The target is a Roadblock/LC7 domain-containing protein from Nonomuraea, possibly a single domain of it.

Target sequence: MDNLKQGALGIDLMISELVDADPGITHAAVISTDGRPLATTLHLAPGRAELLASYACELLKLAWGAATGFNAGSAHQVMIEMGGGVLITQTINDHLGLAVLADPECDLGNVAWHITHVANEVRQTVTPDVQKALHATRFR

Starting nanobody (VHH), numbered sequentially along the chain: QVQLQESGGGLVQAGGSLRLSCAVSGIIFSSAYMYWYRQAPGKQRELVAIIGYTGRTKYADSAKGRFTISRDNTKNTVYLQMDNLKPEDTAVYYCNALFDGRNYWGQGTQVTVSS

Co-folded model of the target and the binder:
């Protein structure tokens, strides 16, 4: 039980650090592959978090389908550049993704490095029990 | 090879202070997540504090307000300042680094708080 709280503290810290790591990153969330936000950075309203998770989930599913369809192994990351911002979603594992919103003028190379770095460390932190806790209870 | 070396443990009276250090080599320290854990006799190892690579911190409830984690990236060292120590803080304290998807552990340093 205490190990679940420890894992959850680590996840919260890691996604919060994305916003600190690069001034172009505005929000981040760990999302489920069923389209739900499981952990979010501060100042992301619940309705916005649900929208982010829904789109990130569908983008990852499409990317996995493309990788399968072209016999290209696994899909890792999807990026949408928009007039008002950038949405980046990164695979963590079969059940989880990392979704990031960034400013339109961000340094994409630097942002991508931080996202990949954090996603890798989140993957190491999420055990099956921590994953269940994220789905079942509010992360704090 | 990766090495984590804790120091600064010892015997202290209740109400006193200790500062633990952990020197790290063999990884890019400035990109690592750094942790302090502790394990008292007969108990499971428990998280004490986390400091991320950007300097953001989190604390277990038992440590809040009394312990401060910090890092010095020029010395590749993470610290745990422990104030207002209690007998319940008696444990072996372990430094842990998460880097490149791997966890690395030190050997631990004993902290004993006498009443």
């Amino acid at each position: 039980m205490d190990n679940l709280k420890q894992g959850a503290l680590g996840i919260d810290l890691m996604i919060s650090e994305l916003v600190d790591a690069d001034p172009g990153i505005t929000h981040a969330a760990v999302i489920s592959t069923d389209g739900r936000p499981l952990a979010t950075t501060l100042h992301l309203a619940p309705g916005r978090a649900e929208l982010l998770a829904s789109y990130a989930c569908e983008l990852l599913k499409l990317a996995w389908g493309a990788a399968t369809g072209f016999n290209a192994g696994s899909a890792h990351q999807v990026m949408i550049e928009m007039g008002g911002g950038v949405l980046i979603t990164q695979t963590i594992n079969d059940h989880l993704g990392l979704a990031v919103l960034a400013d339109p003028e961000c340094d994409l190379g630097n942002v991508a490095w931080h996202i990949t770095h954090v996603a890798n460390e989140v993957r190491q932190t999420v055990t099956p029990d921590v994953q269940k806790a994220l789905h079942a209870t509010r992360f704090r | 090879q990766v090495q984590l070396q804790e120091s600064g443990g010892g015997l202290v009276q209740a109400g006193g202070s200790l500062r633990l250090s952990c020197a790290v080599s063999g990884i890019i320290f400035s990109s690592a997540y750094m942790y302090w854990y502790r394990q008292a006799p007969g108990k499971q190892r428990e998280l004490v504090a986390i400091i991320g690579y950007t300097g953001r911190t989190k604390y277990a409830d038992s440590a809040k307000g009394r312990f401060t984690i910090s890092r010095d990236n020029t010395k590749n060292t993470v610290y745990l300042q422990m104030d207002n120590l209690k007998p319940e803080d008696t444990a072996v304290y372990y430094c842990n680094a998460l880097f490149d998807g791997r966890n690395y552990w030190g050997q631990g340093t004993q902290v004993t708080v006498s009443s």

Every structure and binding outcome described here comes from computation rather than measurement.

## Candidate 1

Q: What does the mutation T54S, in the nanobody's CDR2, do to the starting design?

A: Predicted binding is much weaker. T54 hydrogen-bonds to target E17 through both backbone and side chain, and rests against target E17, D20 and A21. With serine, no reliable complex emerges. Serine keeps the hydroxyl but lacks the methyl group, which suggests that threonine's branched shape matters here.

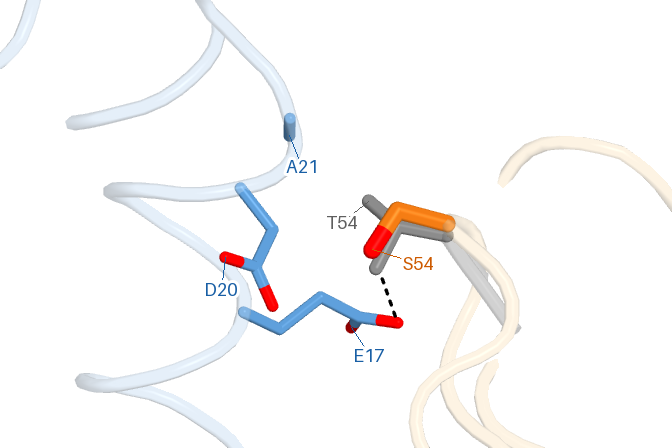
T54S beside target E17, D20 and A21, with the old side chain gray, the new one orange and target residues blue. The close-ups each come from a single predicted structure, whose polar contacts are dashed; only those that persist from model to model count as bonds in the text.

## Candidate 2

Q: What if T54S is combined with the neighboring G55A?

A: This pair is also predicted to impair binding severely. G55 only grazes target E17, and the candidate has no dependable bound position. Since T54S alone does as much, we learn only that alanine fails to rescue it.

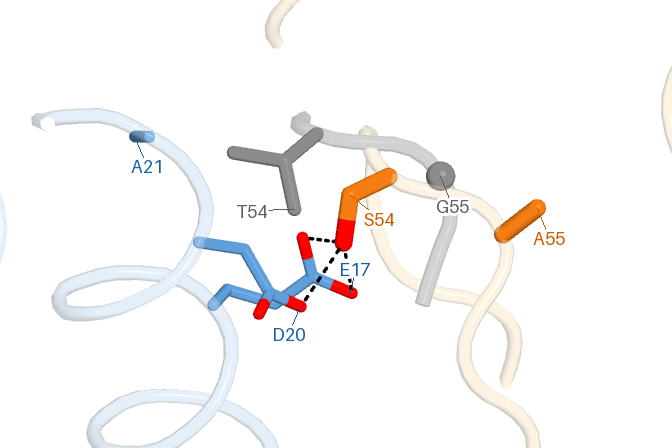
T54S and G55A with target E17, D20 and A21.

## Candidate 3

Q: How does Y33M in CDR1 fare alongside T54F?

A: The candidate is predicted to bind far more weakly. Y33 lies against target L13, M14 and E121 and hydrogen-bonds to target E17. Methionine removes its ring, while phenylalanine may be too bulky for position 54. The placement becomes uncertain, and either mutation could be responsible.

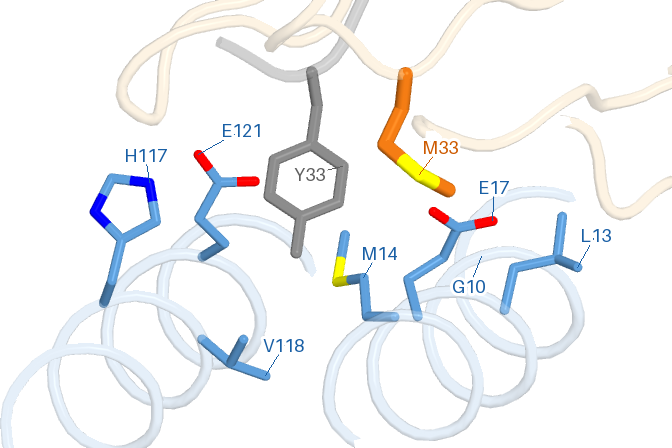
Y33M among target L13, M14, E17 and E121.

## Candidate 4

Q: What follows from F99L in CDR3?

A: Predicted binding is essentially unchanged. F99 brushes target E121, and leucine brushes target H117 and E121, so neither appears to contribute much. The nanobody's D100 now sits near the like-charged target E121, without an evident net cost. The starting sequence remains the working design.

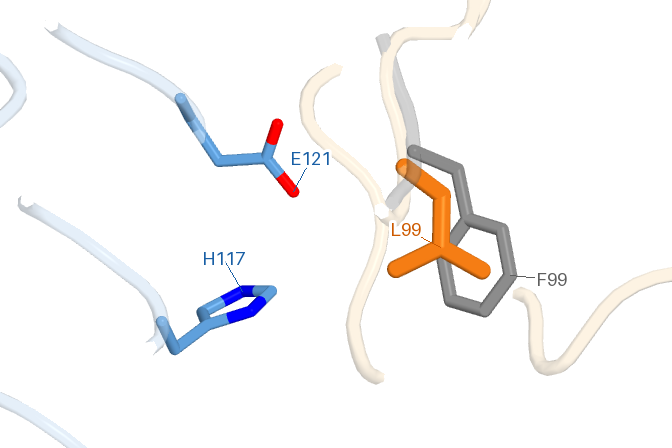
F99L near target H117 and E121.

## Candidate 5

Q: What happens with R56N in CDR2 and G101D in CDR3?

A: Together they are predicted to be very damaging. R56 stretches along target L13, S16 and E17 and forms a salt bridge with target D20, while the G101 backbone hydrogen-bonds to target E121. No trustworthy complex remains. Removing a positive charge and adding a negative one plausibly suits this acidic surface poorly, though the effects cannot be separated.

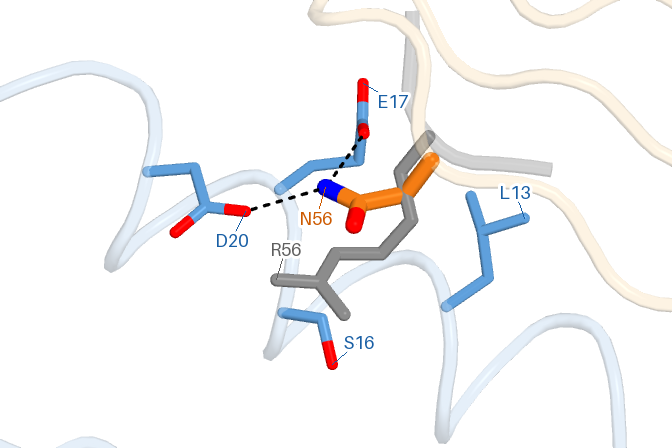
R56N with target L13, S16, E17 and D20.

## Candidate 6

Q: How does the nanobody respond to G52A and Y59M, both in CDR2?

A: Predicted binding is sharply reduced. G52 only skims target L13 and E17, and Y59 skims target L9, yet the model can no longer place the nanobody with confidence. Such light contacts do not explain the loss. Glycine may provide room or a backbone shape the loop needs, but Y59M could also contribute.

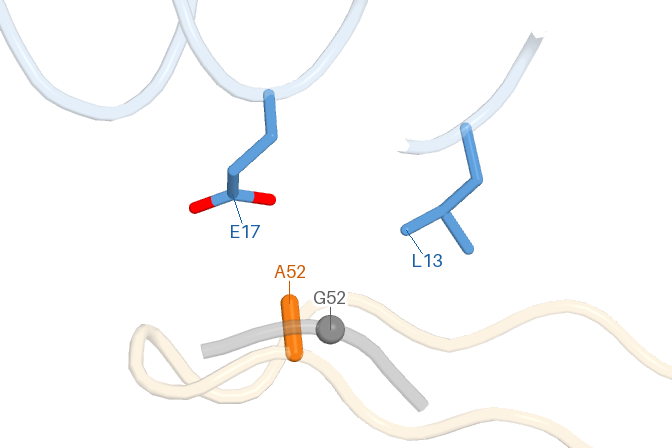
G52A next to target L13 and E17.

## Candidate 7

Q: What is the effect of Y53R in CDR2 with F99H in CDR3?

A: The pair is predicted to impair binding. Y53 nestles among target E17, A21, H114, H117 and V118 and hydrogen-bonds to H114. Arginine keeps the backbone bond to E17 and bonds to H117, but loses the ring's packing. H99 makes no lasting contact.

The nanobody's T54 trades contact with target A21 for a hydrogen bond to target D20, and the bonds from S31 to target H117 and from Y33 to target E17 disappear. The missing ring is a likely cause, though it is not tested alone.

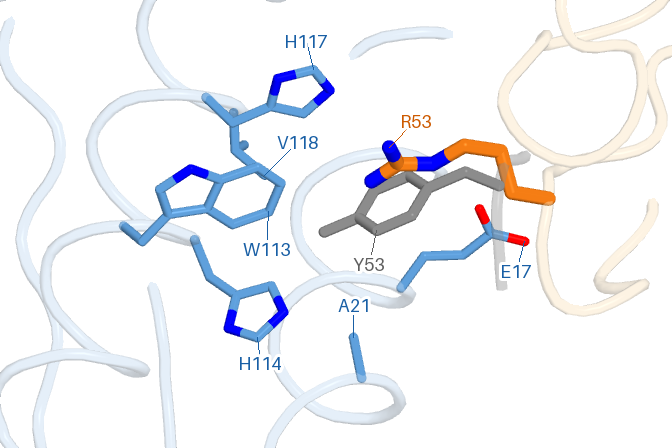
Y53R among target E17, A21, H114, H117 and V118.

## Candidate 8

Q: What do L98I and G101V do in CDR3?

A: They are predicted to weaken binding greatly. L98 leans on target E121 and Q124, and G101 offers its backbone to target E121. Both replacements branch close to the backbone and might distort this short loop, but with no reliable structure that remains a guess.

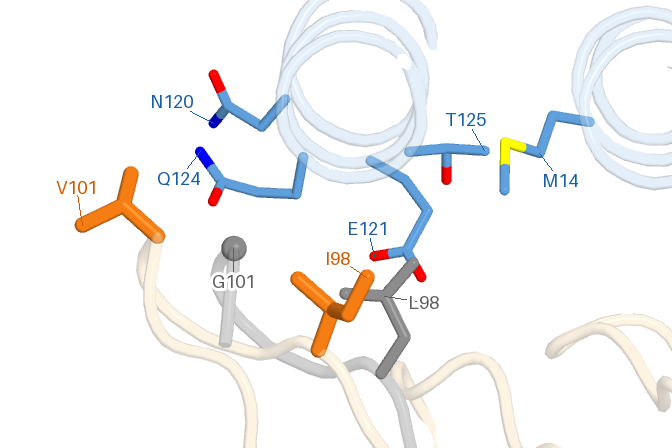
L98I and G101V near target N120, E121, Q124 and T125.

## Candidate 9

Q: What comes of K58A in CDR2?

A: Predicted binding is improved. K58 lies across target L9 and L13 and forms a salt bridge with target D12, whereas alanine retains only the L9 contact. The lost contacts do not explain the gain. Perhaps a small nonpolar group suits these leucines better than a long, charged one. K58A is carried forward in the working design.

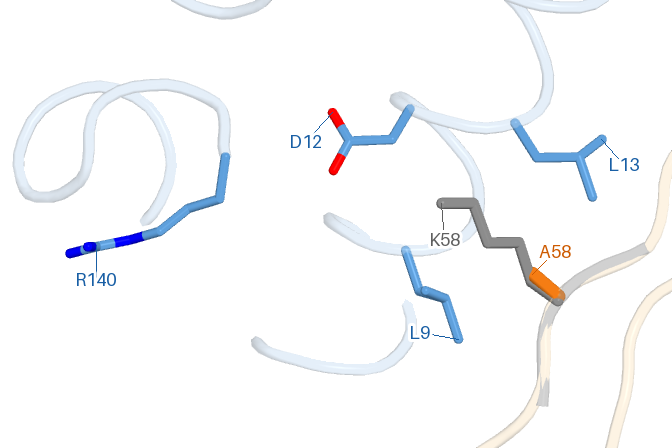
K58A with target L9, D12, L13 and R140.

## Candidate 10

Q: How does the new working design take I50M and A58F, both in CDR2?

A: It is predicted to bind much more weakly. I50 touches target L9 and L13, while methionine shifts to target G10 and L13. F58 still meets target L9. In the nanobody's framework, Y37 gains contact with target Q6, but D61 loses a salt bridge with target K5. The longer and bulkier side chains may be nudging the nanobody out of position.

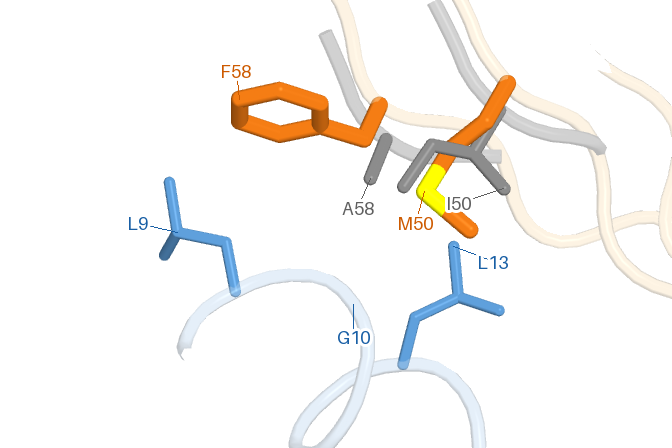
I50M and A58F against target L9, G10 and L13.

## Candidate 11

Q: What does Y35H in CDR1 do?

A: Predicted binding is weaker. Y35 makes only glancing contact with target M14 and T125, and the shorter histidine has no steady contact with the target. That small difference hardly explains the outcome, so tyrosine may also support neighboring nanobody residues.

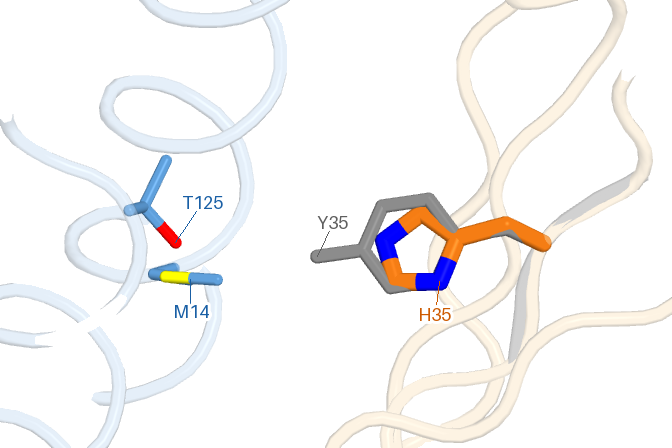
Y35H near target M14 and T125.

## Candidate 12

Q: What happens when I50V is paired with G52S in CDR2?

A: The combination is predicted to be highly damaging, and no convincing complex forms. Valine shortens the side chain that meets target L9 and L13, while serine adds one near target L13 and E17. This is another loss involving G52, again with a second mutation that could share the blame.

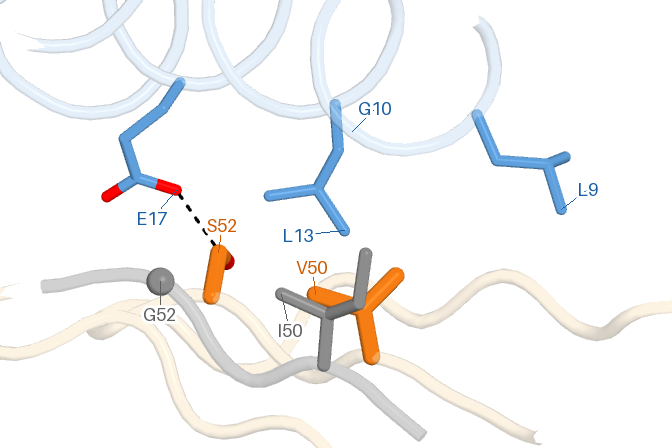
I50V and G52S with target L9, G10, L13 and E17.

## Candidate 13

Q: How does T57A in CDR2 fare?

A: It is predicted to be tolerated, leaving binding about the same. Threonine and alanine both just graze target L13, so the hydroxyl and branching seem dispensable here. The working design keeps T57.

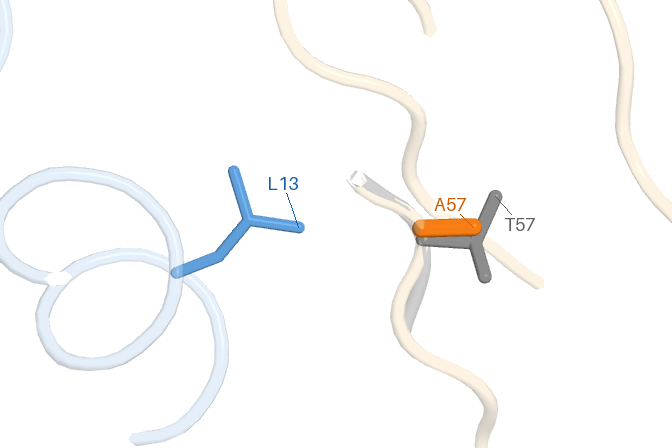
T57A beside target L13.

## Candidate 14

Q: What results from Y33T in CDR1 together with Y59M in CDR2?

A: Predicted binding is about unchanged, and neither mutation is kept. Threonine gives up the tyrosine's packing against target L13, M14, E17 and E121 and its bond to E17, but hydrogen-bonds to E121. The nanobody's D100 and G101 lose their backbone bonds to that glutamate, so the new bond may be compensating.

M59 skims target L9 as tyrosine does. Its tolerance here points toward G52A as the trouble in candidate 6.

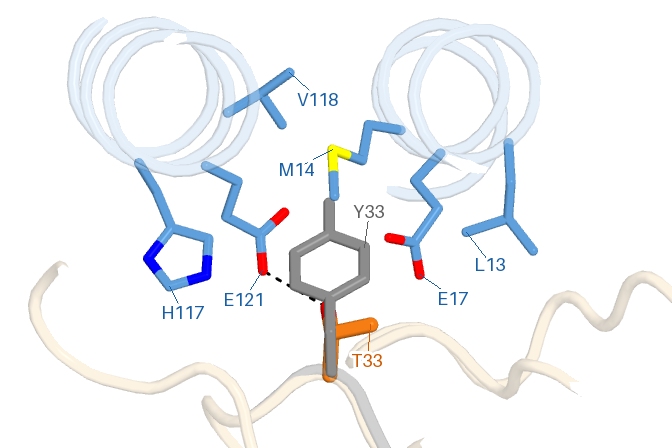
Y33T among target L13, M14, E17 and E121.

## Candidate 15

Q: What about Y53R with T57D, both in CDR2?

A: Predicted binding is far weaker. R53 keeps only its backbone bond to target E17, and D57 merely brushes target L13. The nanobody's S31 loses its bond to target H117, and Y33 loses its hold on target E17. Similar losses accompany Y53R in candidate 7, suggesting that the ring steadies the surrounding interface. The added negative charge may also hurt.

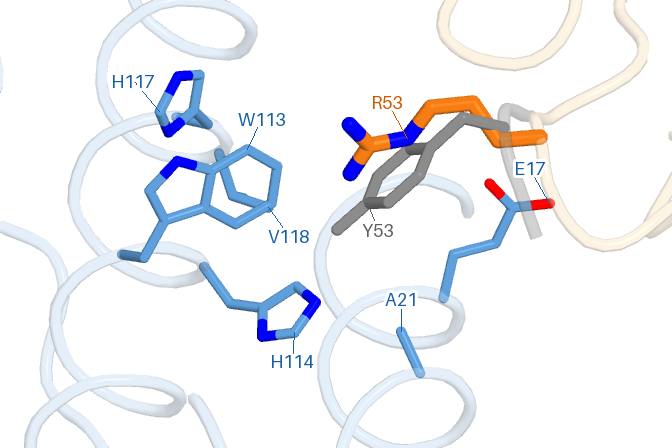
Y53R with target E17, A21, H114, H117 and V118.

## Candidate 16

Q: What do Y33F in CDR1 and L98F in CDR3 do together?

A: They are predicted to improve binding, and both enter the working design. F33 still covers target L13, M14, E17 and E121, without the hydroxyl's bond to E17. F98 meets target E121 and Q124 as leucine does, but with a broader surface.

The nanobody's Y35 now hydrogen-bonds to target E121, while D100 and G101 release it. R56 gains a backbone bond to target E17 and closer contact with target D20. A snugger fit may explain the gain, but neither mutation can be credited alone.

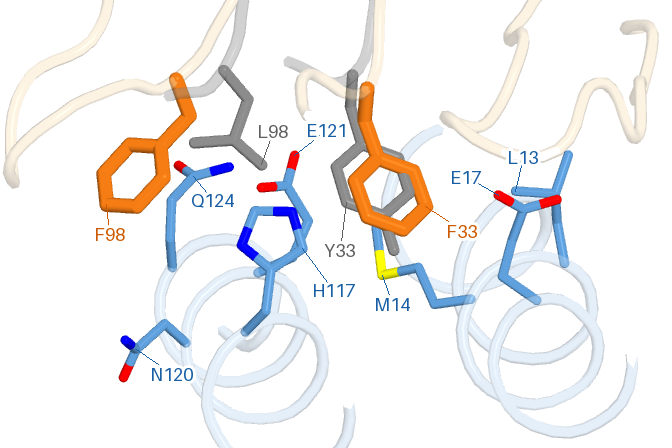
Y33F and L98F with target L13, M14, E17, E121 and Q124.

## Candidate 17

Q: What is the outcome of S31I in CDR1 with T54V in CDR2?

A: Predicted binding is stronger, and both mutations are carried forward. I31 preserves serine's contact with target W113 and backbone bond to target H117, and adds packing against H117. V54 loses the side-chain bond to target E17 but keeps the backbone bond and still rests against target E17, D20 and A21. The nanobody's G55 gains a backbone bond to E17, while R56 leaves target L13.

Either mutation could drive the gain. Valine shares threonine's branching and serine does not, so shape seems to matter more than the hydroxyl at position 54.

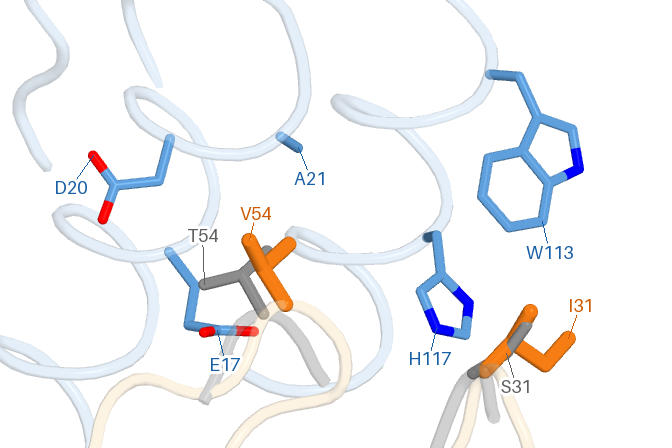
T54V and S31I with target E17, D20, A21, W113 and H117.

## Candidate 18

Q: How do G52D in CDR2 and F98S in CDR3 affect the working design?

A: Predicted binding is drastically reduced, with no credible bound arrangement. Aspartate would bring bulk and negative charge near target E17, and serine removes the ring lying against target E121 and Q124. Either could be enough, and neither is kept.

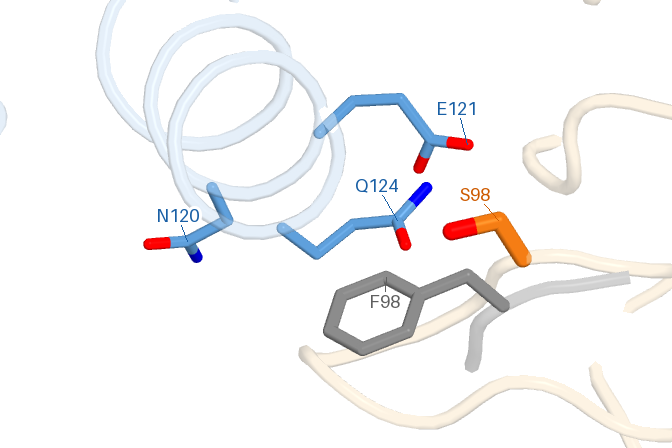
F98S near target N120, E121 and Q124, with the variant laid onto the earlier design's pose.

## What the predictions favor

The best design overall is candidate 17, carrying S31I, Y33F, T54V, K58A and L98F. It has a confidently modelled interface and is predicted to bind far more tightly than the starting nanobody.

Final sequence: QVQLQESGGGLVQAGGSLRLSCAVSGIIFSIAFMYWYRQAPGKQRELVAIIGYVGRTAYADSAKGRFTISRDNTKNTVYLQMDNLKPEDTAVYYCNAFFDGRNYWGQGTQVTVSS

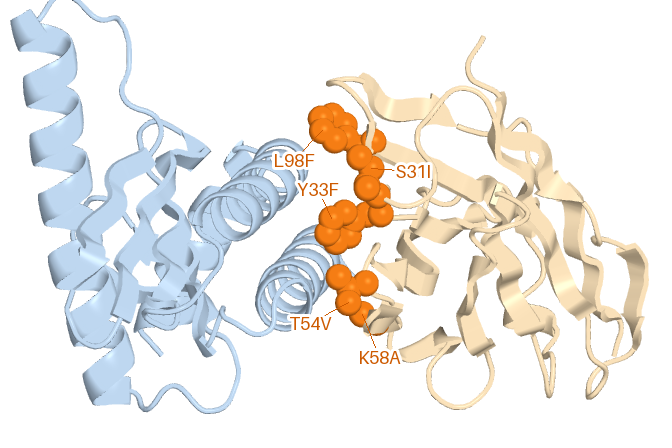
The whole final complex, with the target pale blue, the nanobody pale orange and side chains that differ from the start as orange spheres.

On this helical site, the predictions favor well-fitted nonpolar side chains surrounded by polar anchors. CDR2 carries much of the interface. It does best with tyrosine at 53 among target A21, H114, H117 and V118, a small branched residue at 54, and a backbone that hydrogen-bonds to target E17. R56 supplies a positive charge for target D20, while I50 and a small residue at 58 cover target L9 and L13.

In the other loops, the favored design places isoleucine at 31 against target W113 and H117, phenylalanine at 33 over target L13 and M14, and phenylalanine at 98 against target E121 and Q124, although these arrive in paired mutations. Nanobody Y35, N103, L47 and D61 add polar links to target E121, Q124, Q6 and K5, respectively.

The predictions argue most directly against T54S and Y35H. Paired mutations also caution against replacing G52, Y53 or R56, adding bulk at 50 and 58 together, or placing negative charge near the target's acidic residues.